Researcher: The target is a Nocardia protein of peptidase inhibitor family I36, possibly one domain of it: MLSIGIAAGGAAFSAAPASALSSYDCPGGTFCGWDGRDGAGNMIVQVNANCVLHDIGNGGAGDQLTSYWNRTRKTVGLYDWMGDHWQLLASVADNKRGTLPHAADKKTDAVQVCI

The starting binder is a nanobody: QVQLQESGGGLVAAGGSLRLSCAASGNTIKNYFMGWYRQAPGKERELVASIEPLDGTDYADSVKGRFTISRDNAKNTVYLAMASLKPEDTAVYYCAARDVRKPTLNPLSPSGMDYWGQGTQVTVSS

This is the structural model for those sequences.
């Protein structure tokens, strides 16, 4: 697919966006998340194995996560901000990848390595 | 809500072994991140071993290969098996717990822990 942009959702008109990421293209030692199913679409989060919380909602990537691959060798927690408290949506064990169920799809506001 | 009580500390010769226990009450620890921290005189409290709810473990480089953390959910207890002890392992050892149902900015930091035990002294003589 050519990288020349055409409008399809806001950012899809910009150069470089509709990136040609292949399914589950995730570096070893990282946790990766995509806005499409089965590791497809745009990679919206890529974090290393350091044990920290990543507030992706405040970073502009909230409520987009649909699929993931955890290559950190640590358990990763996916959290939703409910307006007055956090809710744990999923605990993702090392080397697990897949698509979130409908109930958790596009709700993640924070990703924490080491839970 | 959760109370932690360490035991098993004491005086041991260099090269020796000890097993610390951290008994929890007030709630089950199966959904908690559990950590052993230590603090030597004049030093900052540091994480030495941790175990996640899915039993993933991690260790400080200074203790890898010598210390083993484990959990017994039926006894609601976390253990730290310490072997090949060195004088530099001398410290007060603390058990700590964090509820993983909420996120924590720095999940391994002492400030990220929800509950602490009172500590048990380990002294390794040369």
């Amino acid at each position: 697919m050519l990288s020349i942009g055409i409008a399809a959702g806001g950012a899809a008109f910009s150069a470089a966006p509709a990136s040609a990421l292949s399914s589950y293209d995730c570096p070893g030692g990282t946790f990766c998340g995509w806005d499409g199913r089965d590791g497809a679409g745009n990679m919206i989060v890529q974090v290393n194995a350091n044990c920290v919380l990543h507030d992706i909602g405040n970073g502009g990537a909230g409520d987009q996560l649909t699929s993931y691959w955890n290559r950190t060798r640590k358990t990763v927690g996916l959290y939703d901000w409910m307006g007055d408290h956090w809710q744990l949506l999923a605990s993702v064990a090392d080397n697990k990848r897949g698509t979130l169920p409908h109930a958790a799809d596009k709700k993640t506001d924070a990703v924490q390595v080491c839970i | 809500q959760v109370q932690l009580q360490e035991s098993g500390g004491g005086l041991v010769a260099a090269g020796g072994s000890l097993r610390l226990s951290c008994a929890a009450s007030g709630n089950t620890i199966k959904n908690y991140f559990m950590g052993w921290y230590r603090q030597a005189p004049g030093k900052e409290r540091e994480l030495v071993a941790s175990i996640e709810p899915l039993d993933g473990t991690d260790y400080a480089d200074s203790v890898k290969g010598r210390f083993t953390i484990s959990r017994d959910n039926a006894k609601n207890t976390v253990y730290l098996a310490m072997a090949s002890l060195k004088p530099e392992d001398t410290a007060v050892y603390y058990c700590a717990a964090r509820d993983v149902r909420k996120p924590t900015l720095n999940p391994l930091s002492p400030s990220g822990m929800d509950y602490w035990g009172q500590g048990t002294q380990v002294t390794v003589s040369s």

Numbering runs sequentially along each chain. Where is the site?

Modeller: It spans target strand residues including L53, Y79, W86 and Q112, and loop residues including C51, T75 and the terminal I115. The binder reaches it mainly through CDR3, plus E52 in CDR2. These structures and outcomes are all model predictions, so experiments might show something different.

Researcher: Each round alters the best design so far, the parent sequence. What does E52K do?

Modeller: The modelled interaction gets much weaker. Binder E52 hydrogen-bonds to target T75 and rests against T75 and I115. With lysine, no reliable pose emerges, perhaps because a longer, positive side chain cannot replace that hydrogen-bond acceptor.

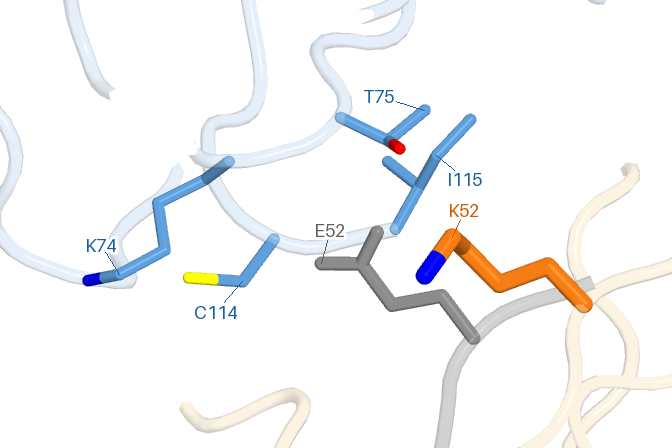
E52K near target K74, T75 and I115, with the old side chain gray, the new orange and target residues blue. These views use one predicted model apiece and draw its polar contacts as dashes; the text goes by what most predictions agree on, which may be fewer bonds.

Researcher: What about G112A, in CDR3?

Modeller: It is predicted to be helpful and enters the parent sequence. Neither residue keeps up any target contact, so the interface offers no explanation. Alanine may restrict the loop's flexibility.

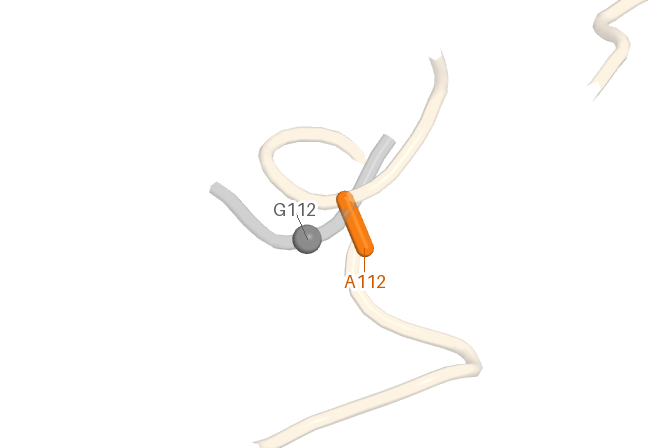
G112A, with no target residue close enough to draw.

Researcher: And P107A, in the same loop?

Modeller: That is inferior by the score. Proline packs against target C51, V52, Q112 and C114. Alanine, which has a backbone NH, gains a backbone hydrogen bond with C51 but packs only against C114, apparently a poor trade here.

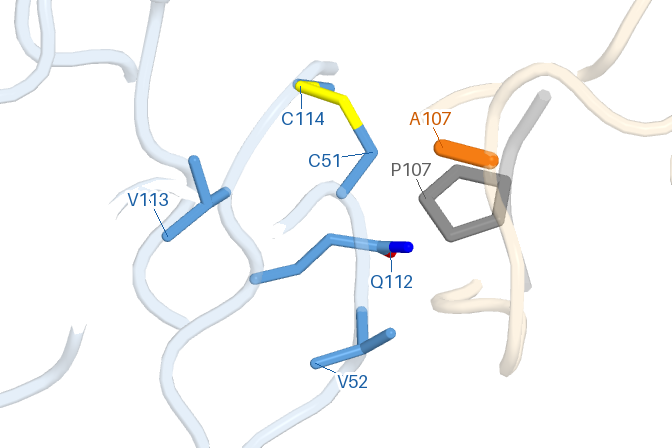
P107A beside target C51, V52, Q112 and C114.

Researcher: How do V100R, P103I and L108V fare together?

Modeller: They are computed to be highly unfavorable, with no dependable pose. In the parent sequence, V100 bonds through its backbone to target Y79 and touches I115, P103 lies against L53, Y79 and W86, and L108 meets C51. Any of these CDR3 changes could be responsible.

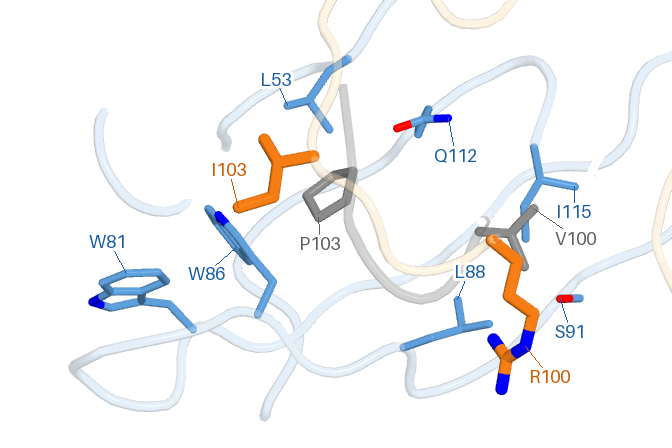
V100R and P103I, laid onto the earlier pose, near target L53, W86 and I115.

Researcher: What happens with F33K, in CDR1?

Modeller: The modelled interaction weakens. Lysine keeps phenylalanine's contact with target I115 and hydrogen-bonds to its backbone. However, binder L105 loses its backbone bond with target L53, and binder P107 leaves target Q112, which may outweigh the gain.

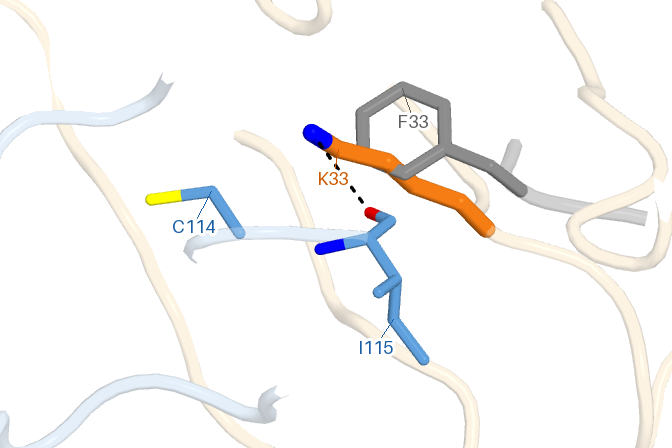
F33K beside target C114 and I115.

Researcher: What about P53V, T104V and P107A combined?

Modeller: This round is far superior by the score, and all three join the parent sequence. In CDR2, valine replaces a proline that had no steady contact, packing against target I115 and bonding with it backbone to backbone. Binder V104 retains its backbone bond to target Q112, while A107 bonds to C51 and packs against C51 and C114. Binder F33, E52 and L54 gain contacts with target C114, K74 and T75, respectively.

Freeing a backbone NH at binder position 53 may matter, but no change can take sole credit. Since P107A alone is inferior, its effect may depend on context.

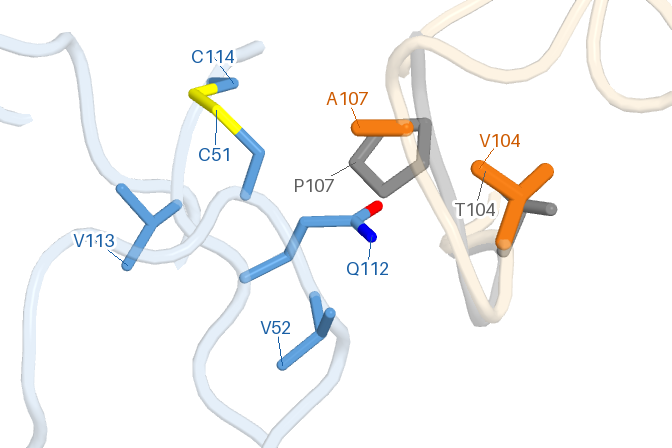
P107A and T104V near target C51, Q112 and C114.

Researcher: And R101K, L105G and L108N, all in CDR3?

Modeller: Together they are predicted to be harmless, with no gain, so the parent sequence stays. Lysine, like arginine, only grazes the target. Glycine preserves the backbone bond with target L53, and asparagine still meets C51, suggesting neither contact needs leucine.

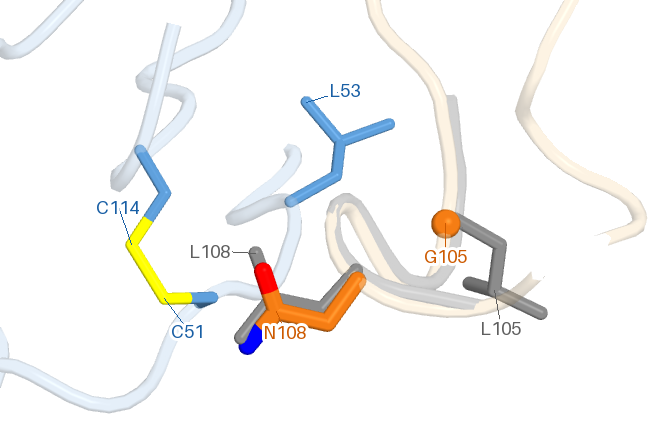
L105G and L108N near target C51, L53 and C114.

Researcher: What does A107L do?

Modeller: It makes the modelled interaction far weaker. Leucine packs against target C51 and Q112, but alanine's backbone bond to C51 and contact with C114 disappear, as does binder L105's bond with target L53. The extra bulk probably pushes the backbones apart.

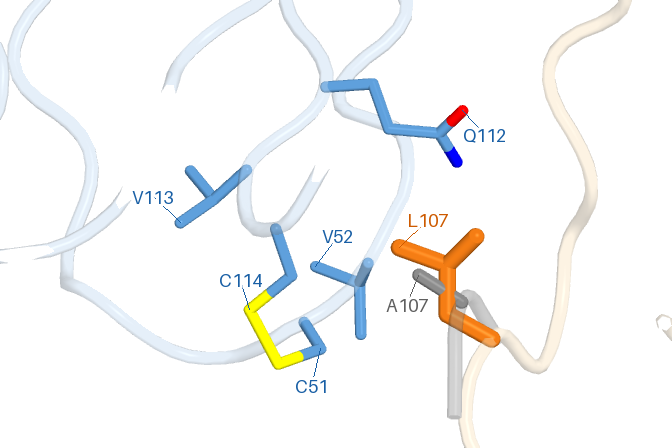
A107L beside target C51, Q112 and C114.

Researcher: How about V104Q?

Modeller: It is about level by the score and is not kept. The bond to target Q112 survives, as expected for one made by the binder's backbone.

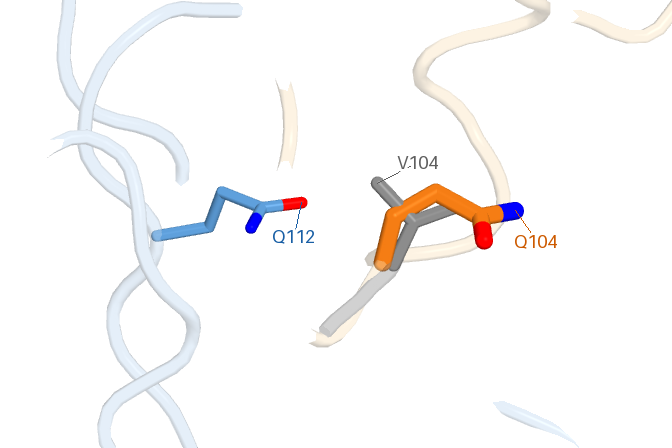
V104Q beside target Q112.

Researcher: And L105M?

Modeller: The modelled interaction is essentially unchanged, so leucine stays. Methionine keeps the backbone bond with target L53 and adds packing there, to no evident benefit.

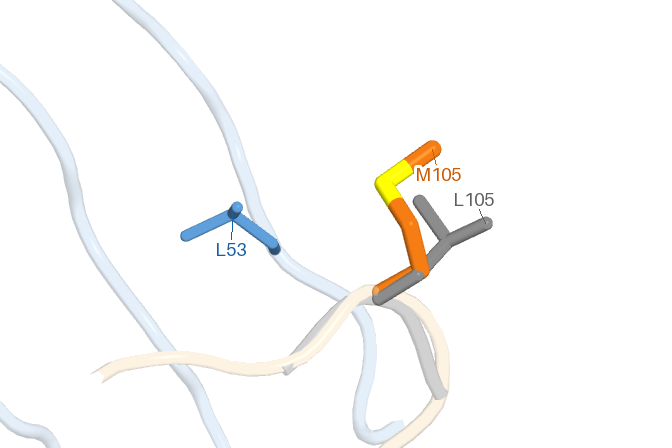
L105M beside target L53.

Researcher: What comes of E52D, R98P and P103G?

Modeller: The set is predicted to be very harmful, leaving the pose uncertain. Aspartate shortens the side chain that reaches target K74, T75 and I115. Proline replaces the CDR3 arginine bonded to target C114's backbone, and glycine removes the ring lying against L53, Y79 and W86. Each could contribute.

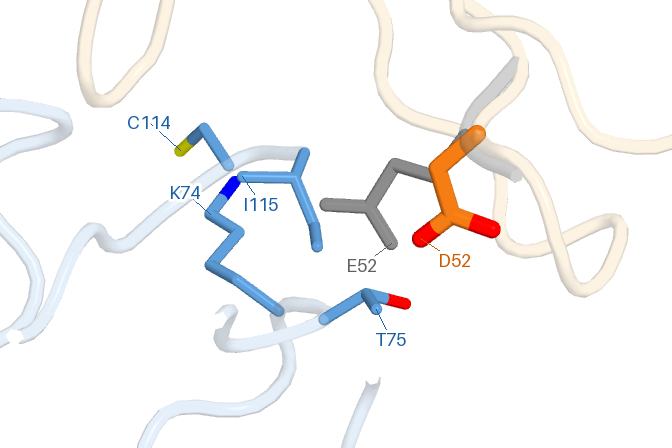
E52D, laid onto the earlier pose, near target K74, T75 and I115.

Researcher: How does V104L compare?

Modeller: It is computed to be strongly unfavorable. The backbone bond to target Q112 persists, but neighboring binder L105 loses its bond with target L53. The loop may shift, though the contacts don't reveal why leucine would cause this when glutamine does not.

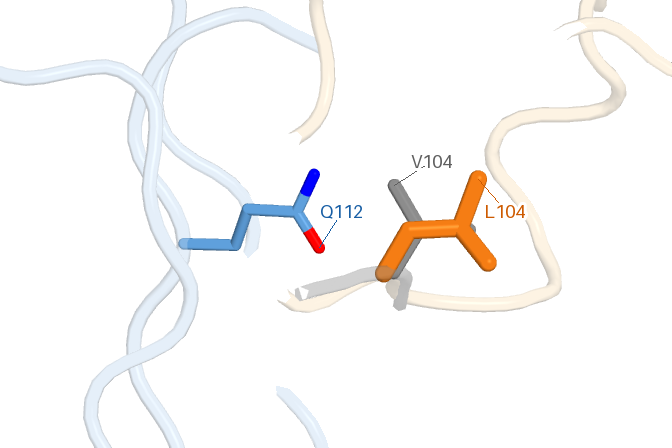
V104L beside target Q112.

Researcher: What about L54I, P103I and L108W?

Modeller: They are far inferior by the score, and no convincing pose forms. Binder L54, in CDR2, normally sits against target T75, S91 and A93. Isoleucine alters that shape and replaces P103's ring beside the target's aromatics, while tryptophan adds bulk by C51. Their effects cannot be separated.

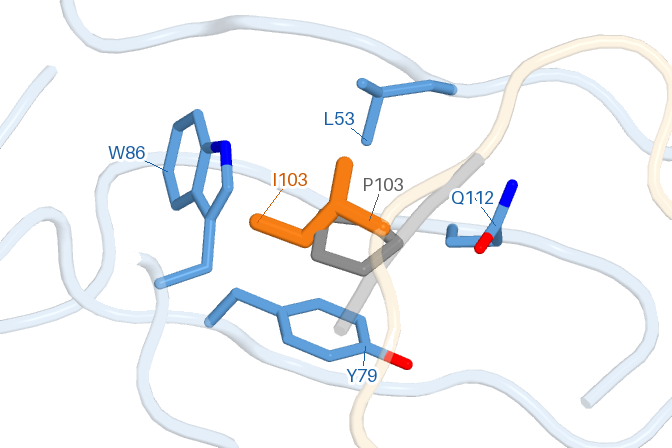
P103I, laid onto the earlier pose, near target L53, Y79 and W86.

Researcher: And R101Y?

Modeller: It is predicted to be harmless but no better, and is set aside. Both side chains merely brush target Y79, W86, Q87 and L88, which probably explains the tolerance.

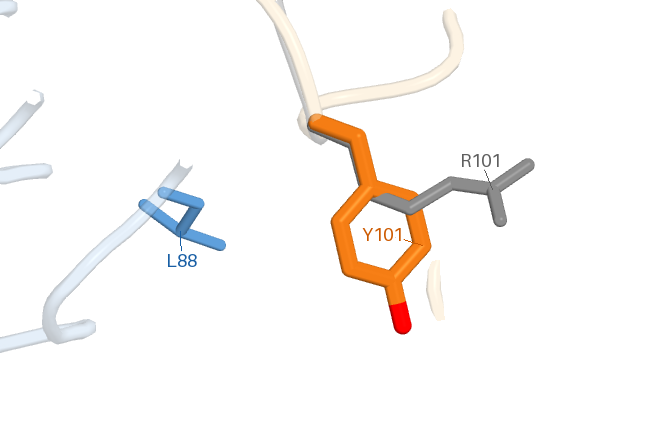
R101Y near target L88.

Researcher: What do L54Q, V100Q and V104I do?

Modeller: The modelled interaction becomes much weaker, without a trustworthy pose. Polar glutamines replace hydrophobic residues that pack against target T75, S91 and A93, and against I115, while isoleucine enlarges the residue bonded to Q112. Lost hydrophobic packing is plausible, but no single cause is isolated.

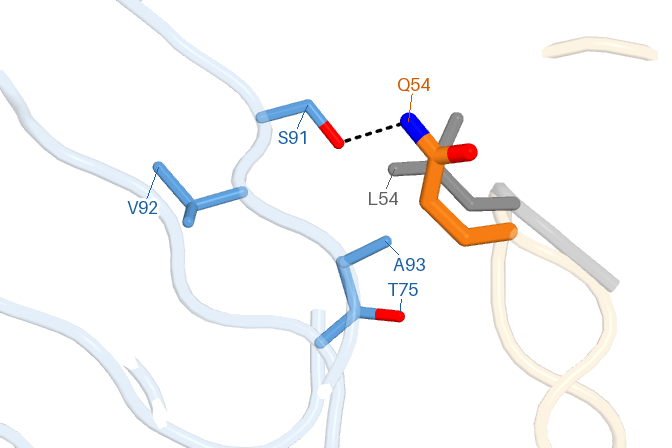
L54Q near target T75, S91 and A93.

Researcher: Which design comes out best?

Modeller: The one carrying P53V, T104V, P107A and G112A. It is far superior to the start by the score, with a confidently predicted interface: QVQLQESGGGLVAAGGSLRLSCAASGNTIKNYFMGWYRQAPGKERELVASIEVLDGTDYADSVKGRFTISRDNAKNTVYLAMASLKPEDTAVYYCAARDVRKPVLNALSPSAMDYWGQGTQVTVSS

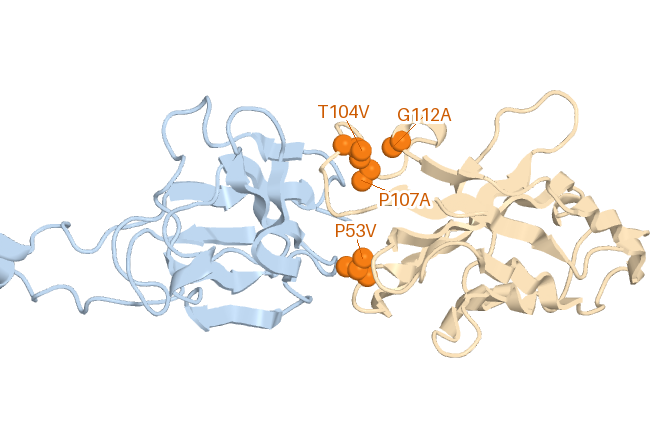
The final complex, target pale blue and binder pale orange, with side chains differing from the start as orange spheres.

Researcher: So what does this target want from a binder?

Modeller: The predictions favor backbone hydrogen bonds from binder V53, V100, V104, L105 and A107 to target I115, Y79, Q112, L53 and C51, respectively. Around these, they favor hydrophobic F33 and V53 against target I115, glutamate at binder 52 for target T75, and small alanine at binder 107 alongside V53 and V104. Away from the interface, alanine beats glycine at binder 112.

The best design also pairs binder D58 with target K74 in a salt bridge, bonds R98 to target C114, and packs L54 and P103 against the target. Every combination replacing L54, R98, V100 or P103 is computed to be unfavorable, though their individual importance is unresolved. Binder 101 and 105 tolerate variety. The predictions argue against lysine at binder 33 or 52, leucine at 104 or 107, and changes that break the backbone bond to target L53.